The starting design is a 79-residue minibinder that rests its first and third helices against a bacterial PadR family transcriptional regulator.

Target sequence: MNINKELVGASTGLLILKVLSHRPNYGYEIVKQVNEEADDFFTWQEGTIYPILRKLEKEGFLRSQWEDTSGNRRRKYYYITAKGREGIKEGVKEWKGFYRLILKTAEVPGV

Starting design: MSEEERLREAIEEKLEVLELFFKHFPGIDQERQERRIKRVIEEMRRRGASDEEIVEFLRDVLGPAAEFQRRFIEILESD

Here is the predicted structure of the unmutated complex.
Amino acid sequence: MNINKELVGASTGLLILKVLSHRPNYGYEIVKQVNEEADDFFTWQEGTIYPILRKLEKEGFLRSQWEDTSGNRRRKYYYITAKGREGIKEGVKEWKGFYRLILKTAEVPGV
Amino acid sequence: MSEEERLREAIEEKLEVLELFFKHFPGIDQERQERRIKRVIEEMRRRGASDEEIVEFLRDVLGPAAEFQRRFIEILESD
Repeated sequence: MNINKELVGASTGLLILKVLSHRPNYGYEIVKQVNEEADDFFTWQEGTIYPILRKLEKEGFLRSQWEDTSGNRRRKYYYITAKGREGIKEGVKEWKGFYRLILKTAEVPGV
Repeated sequence: MSEEERLREAIEEKLEVLELFFKHFPGIDQERQERRIKRVIEEMRRRGASDEEIVEFLRDVLGPAAEFQRRFIEILESD
């Protein structure tokens, strides 16, 4: 049995993309929204989220832009790209495959 | 293939799937969970548990992991 580790390892990235599919956002708020989306599973910290944001941007799933906000603060906003939206669909499909594998291996009634 | 070999392969397959599950969820301490499961299996064998009983134990671990995955998929597909 050989599951593509890169696809499984992107699970946190998929959640980030999901959050940004609703609206563009900046790092602190992304962390907050990710935790709200998965409230009863995990608590993600900034130290985990920011490296993944950079990786997603480097790979073209996100883009970013510095924007001035009220109070003279500048924030780096992230925007999901068309590639990012396609990535969510592909990721869900592949993640469902992994789920089916766990069910089959566990011999649990399901699918 | 013998029944003994089939059970051994079933144990190995289930452990491999659990390792993948633990490795790819950041909220799970992979090394701690793997050590805990191996320790439970070692104790079961010390007490005379059969390979069939070990397969049953691993099945009972994998069920909650599958439920965890189902919840994650639901989050990703929600509007």

Binder helix 1 meets target F98, I102 and T105, while helix 3 lies along the same target helix, from V92 to A106, and also reaches L14, K18 and F41. All structures and binding outcomes here come from computation, not measurement.

## Round 1: I73D and S78W

Binder I73 packs against target W95, K96 and Y99, and the backbone of S78 hydrogen-bonds to target K18. Together, I73D and S78W weaken predicted binding. The variant has no reliable pose. A charge against aromatic rings could be responsible, as could the bulky tryptophan.

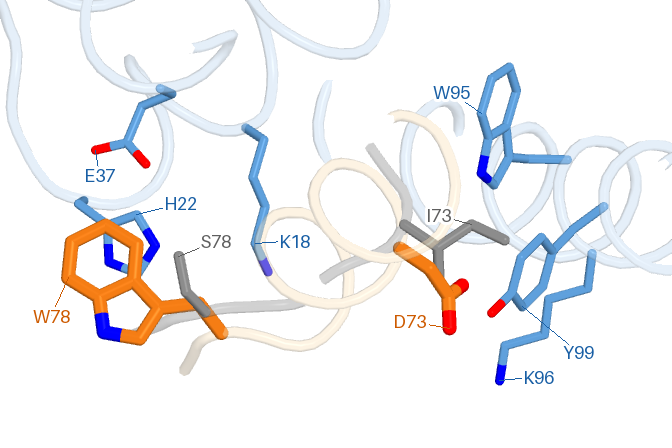
I73D and S78W near target K18, W95, K96 and Y99, with old side chains gray, new ones orange and target residues blue. Here and below, any dashes link polar atoms that lie close in one sampled model; the text follows the consensus of the predictions, so the two can differ.

## Round 2: L62I and R70K

Binder L62 touches target T105 and A106, and R70 touches target Y99. With L62I and R70K, binding is expected to stay about the same. I62 shifts to target I102 and K70 stays on Y99, so these conservative swaps seem to preserve comparable packing.

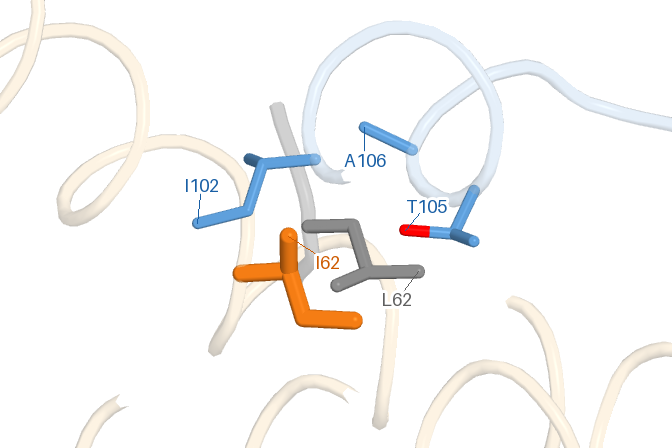
L62I beside target I102, T105 and A106.

## Round 3: H24F and I73E

Binder H24 contacts target K5, V8 and S11, while I73 sits on target W95, K96 and Y99. The H24F/I73E variant has inferior predicted binding and cannot be placed confidently. An acid at 73 is again a suspect, but H24F may contribute.

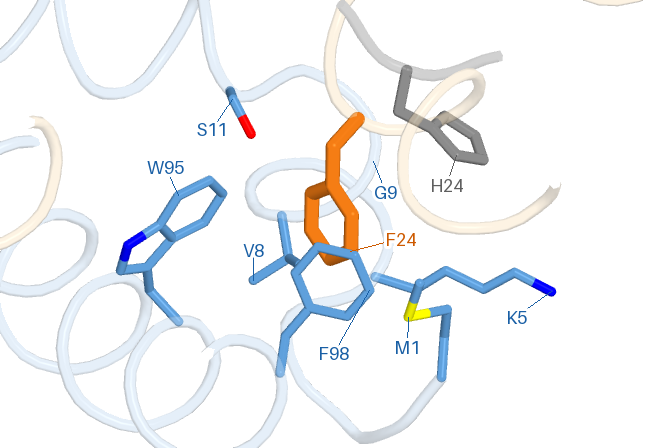
H24F near target K5, V8, S11, W95 and F98.

## Round 4: L7Y, H24R and F68K

Binder L7 has no stable target contact, H24 lies by target K5, V8 and S11, and F68 packs against target F41 and F42. Modelling L7Y, H24R and F68K suggests better binding, and all three carry forward.

R24 keeps the backbone hydrogen bond to S11 and now lies against target W95 and F98. K68 retains F41 and forms a salt bridge with target D39, while Y7 makes no steady contact. Arginine suits aromatic faces and lysine suits an acidic loop, so either could explain the gain.

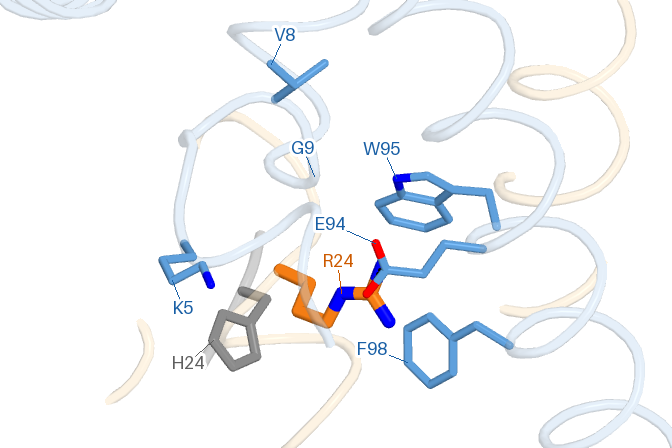
H24R near target K5, V8, W95 and F98.

## Round 5: G27P and I73K

Binder G27 grazes target F42, and I73 covers target W95, K96 and Y99. The prediction for G27P with I73K is a large setback, with no dependable pose. Position 73 may dislike either charge, though proline could also distort the binder's loop.

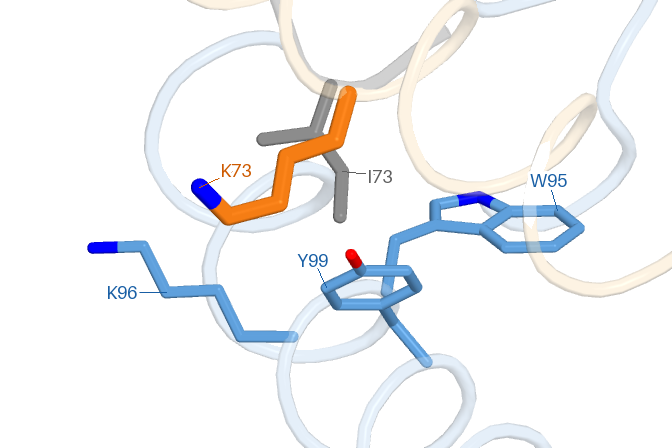
I73K beside target W95, K96 and Y99.

## Round 6: E56L and D79Q

Binder E56 has no lasting target contact, and D79 only brushes target H22. E56L and D79Q strengthen predicted binding, and both join the best design so far.

L56 packs against target V108, while Q79 remains peripheral, near target K18 and H22. Elsewhere, binder Y7 reaches target P109 and R71 pairs with target D39. Added hydrophobic packing on the target's tail is a plausible cause, but neither mutation is tested alone.

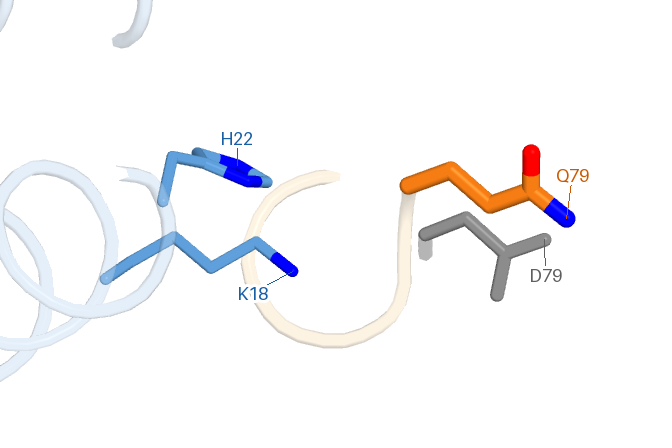
D79Q near target K18 and H22.

## Round 7: E13Y

Binder E13 rests on target T105. If E13Y is introduced, predicted binding barely moves. The tyrosine touches the same residue, and its ring apparently finds nothing more to cover.

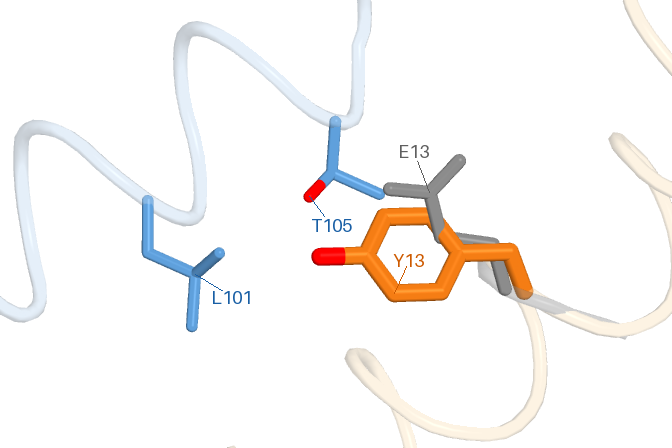
E13Y beside target L101 and T105.

## Round 8: L62I and L76F

Binder L62 contacts target T105 and A106. L76 packs against target L14 and V92, its backbone bonded to target K18. Against the best design so far, L62I with L76F is computed to bind less well.

I62 keeps only A106. F76 adds packing on target L15 and K18, but binder E77 leaves V92 and S78 loses its hydrogen bond to K18. Since L62I was tolerated in round 2, the likelier cause is the larger ring displacing the helix end.

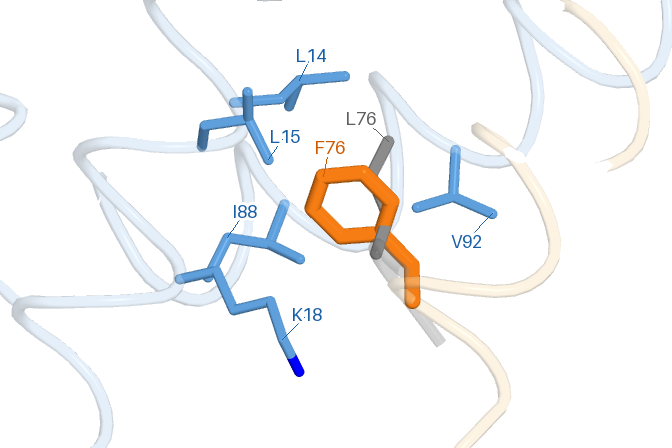
L76F among target L14, L15, K18, I88 and V92.

## Round 9: R70L

Binder R70 lies against target Y99. Modelling R70L suggests unchanged binding. Leucine keeps that contact, as lysine did, so the position probably needs a stretch of hydrocarbon more than a charge.

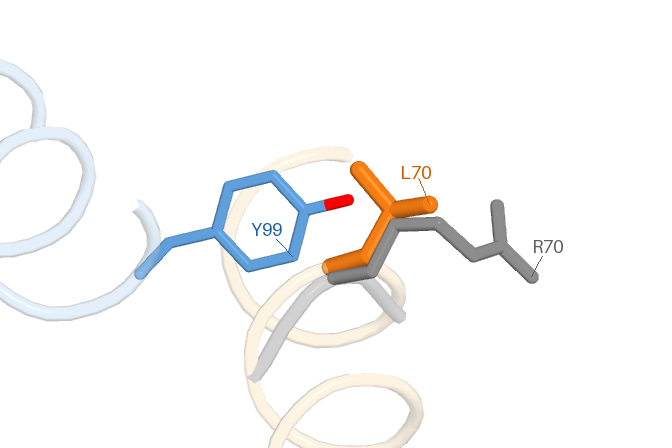
R70L beside target Y99.

## Round 10: A10F, I73A and L76G

Binder A10 touches target P109, I73 covers target W95, K96 and Y99, and L76 meets target L14, K18 and V92. A10F, I73A and L76G amount to a major predicted setback, leaving no credible pose. Trimming two hydrophobic side chains probably hollows out the interface, and F10 may add crowding.

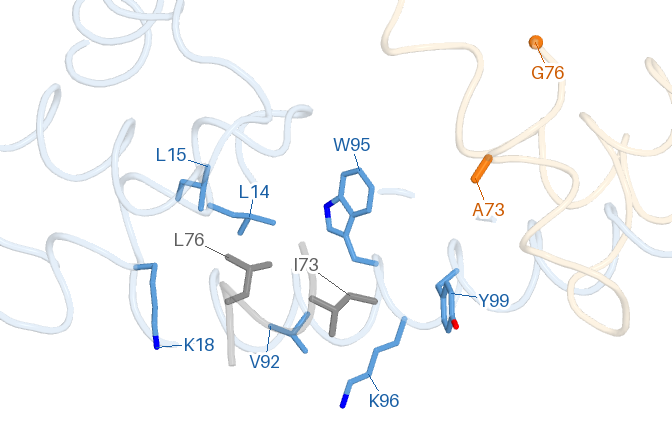
I73A and L76G overlaid on the earlier design's pose, near target L14, V92, W95 and Y99.

## Round 11: V17L, R59Y and F72L

Binder V17 packs against target L101, I102 and T105, R59 against target A106 and V108, and F72 against target S11, L14, L15 and W95. V17L, R59Y and F72L sharply weaken predicted binding, and the pose becomes uncertain. Losing the ring at 72 may leave a cavity, but the three effects cannot be separated.

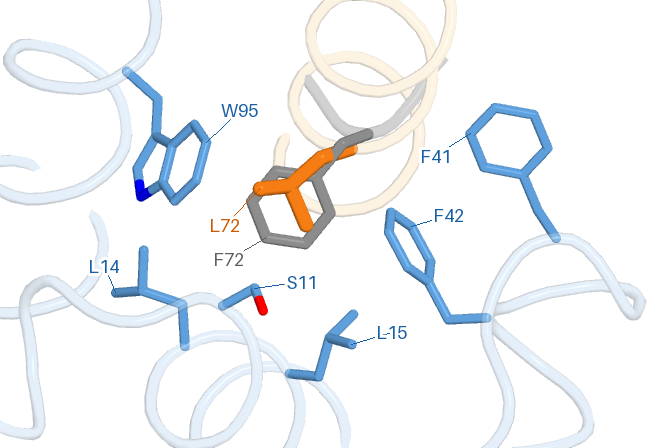
F72L among target S11, L14, L15 and W95.

## Round 12: Y7M, I75V and E77R

Binder Y7 touches target P109 and I75 touches target E37. E77 rests on target V92 and forms a salt bridge with target K96. With Y7M, I75V and E77R, binding is expected to weaken.

M7 scarcely reaches P109, V75 keeps E37, and R77 puts a positive charge beside K96. Trading attraction for repulsion is the clearest explanation, although thinner packing may contribute.

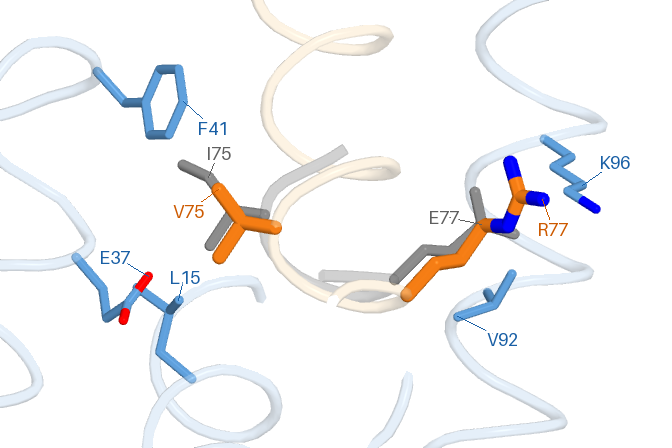
E77R and I75V near target E37, V92 and K96.

## Round 13: F21K

Binder F21 packs against target I102. The F21K variant is far inferior in predicted binding, with no trustworthy pose. This lone mutation suggests that a charge is poorly tolerated on the hydrophobic patch, though it might also disturb the binder's own core.

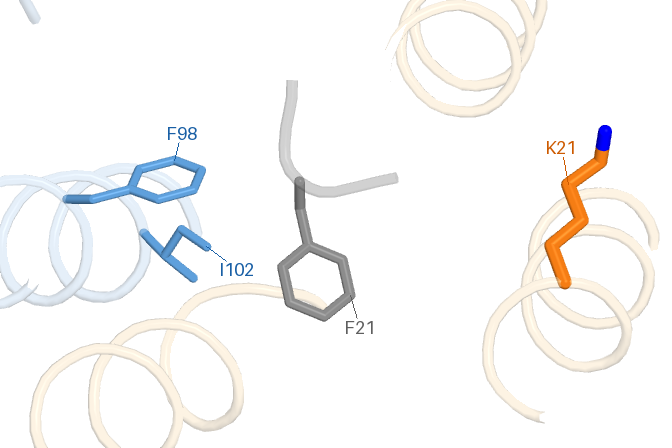
F21K overlaid on the earlier design's pose, beside target F98 and I102.

## Round 14: E13Q and Q79N

Binder E13 contacts target T105, and Q79 skims target K18 and H22. Modelling E13Q with Q79N suggests similar binding. Both new residues make only glancing contact with the same partners, consistent with tolerant positions at the rim.

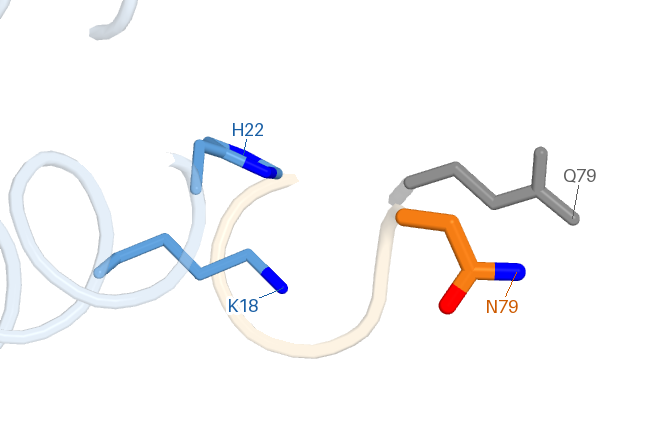
Q79N near target K18 and H22.

## Round 15: Q69A

Binder Q69 sits among target W95, F98, Y99 and I102 and hydrogen-bonds to the Y99 backbone. For Q69A the prediction is a large improvement, and the mutation is kept.

A69 touches only W95 and Y99, and binder F21 and P26 also lose contacts, so added packing does not explain the gain. Alanine may relieve crowding, avoid burying a polar amide among hydrophobic residues, or stabilize the helix.

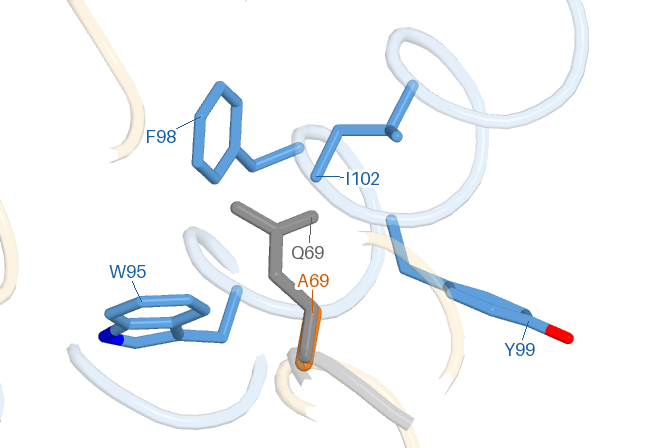
Q69A among target W95, F98, Y99 and I102.

## Round 16: A66M

Binder A66 faces target Y99, I102 and L103. A66M weakens predicted binding. Methionine reaches the same three residues, but binder A69 loses Y99, suggesting that the extra bulk wedges the helices apart.

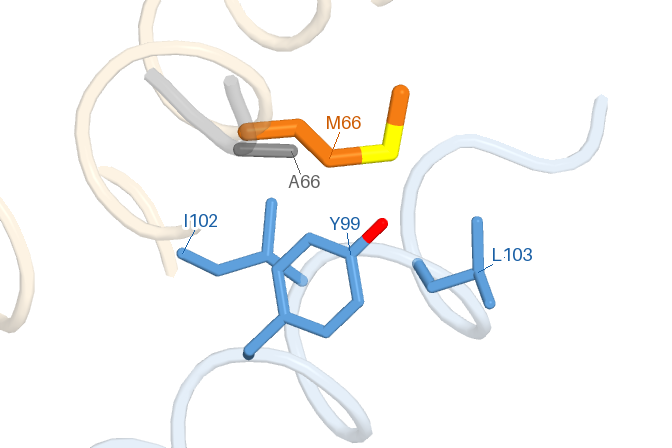
A66M against target Y99, I102 and L103.

## The final design

The best design overall comes from round 15 and carries L7Y, H24R, E56L, F68K, Q69A and D79Q. It is predicted to bind far better than the starting design, with a confidently modelled interface.

Final sequence: MSEEERYREAIEEKLEVLELFFKRFPGIDQERQERRIKRVIEEMRRRGASDEEIVLFLRDVLGPAAEKARRFIEILESQ

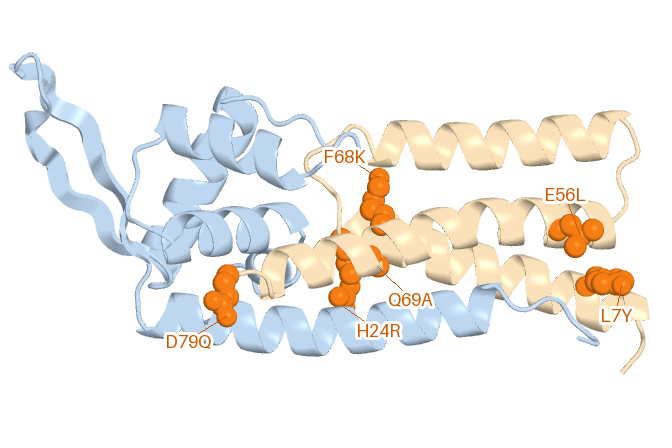
The final complex, with the target pale blue, the binder pale orange and side chains that differ from the start as orange spheres.

## What this target wants

The predictions favor a close hydrophobic fit along target W95, F98, Y99 and I102. Single mutations give the clearest guidance: alanine at binder 69 rather than glutamine, alanine at 66 rather than methionine, and phenylalanine at 21 rather than lysine.

Combined mutations, less conclusively, favor keeping binder V17, F72, I73 and L76 as hydrophobic anchors of about their present size. Around them, the modelled interface is suited by binder R24 against target W95 and F98, L56 on target V108, positive side chains at 68 and 71 near target D39, and E77 opposite target K96. Binder positions 13, 62, 70 and 79 appear more forgiving.

The changes to avoid, by these predictions, are charges at binder 21 or 73, extra bulk at 66 or 76, stripping back the anchors, and a positive charge beside target K96.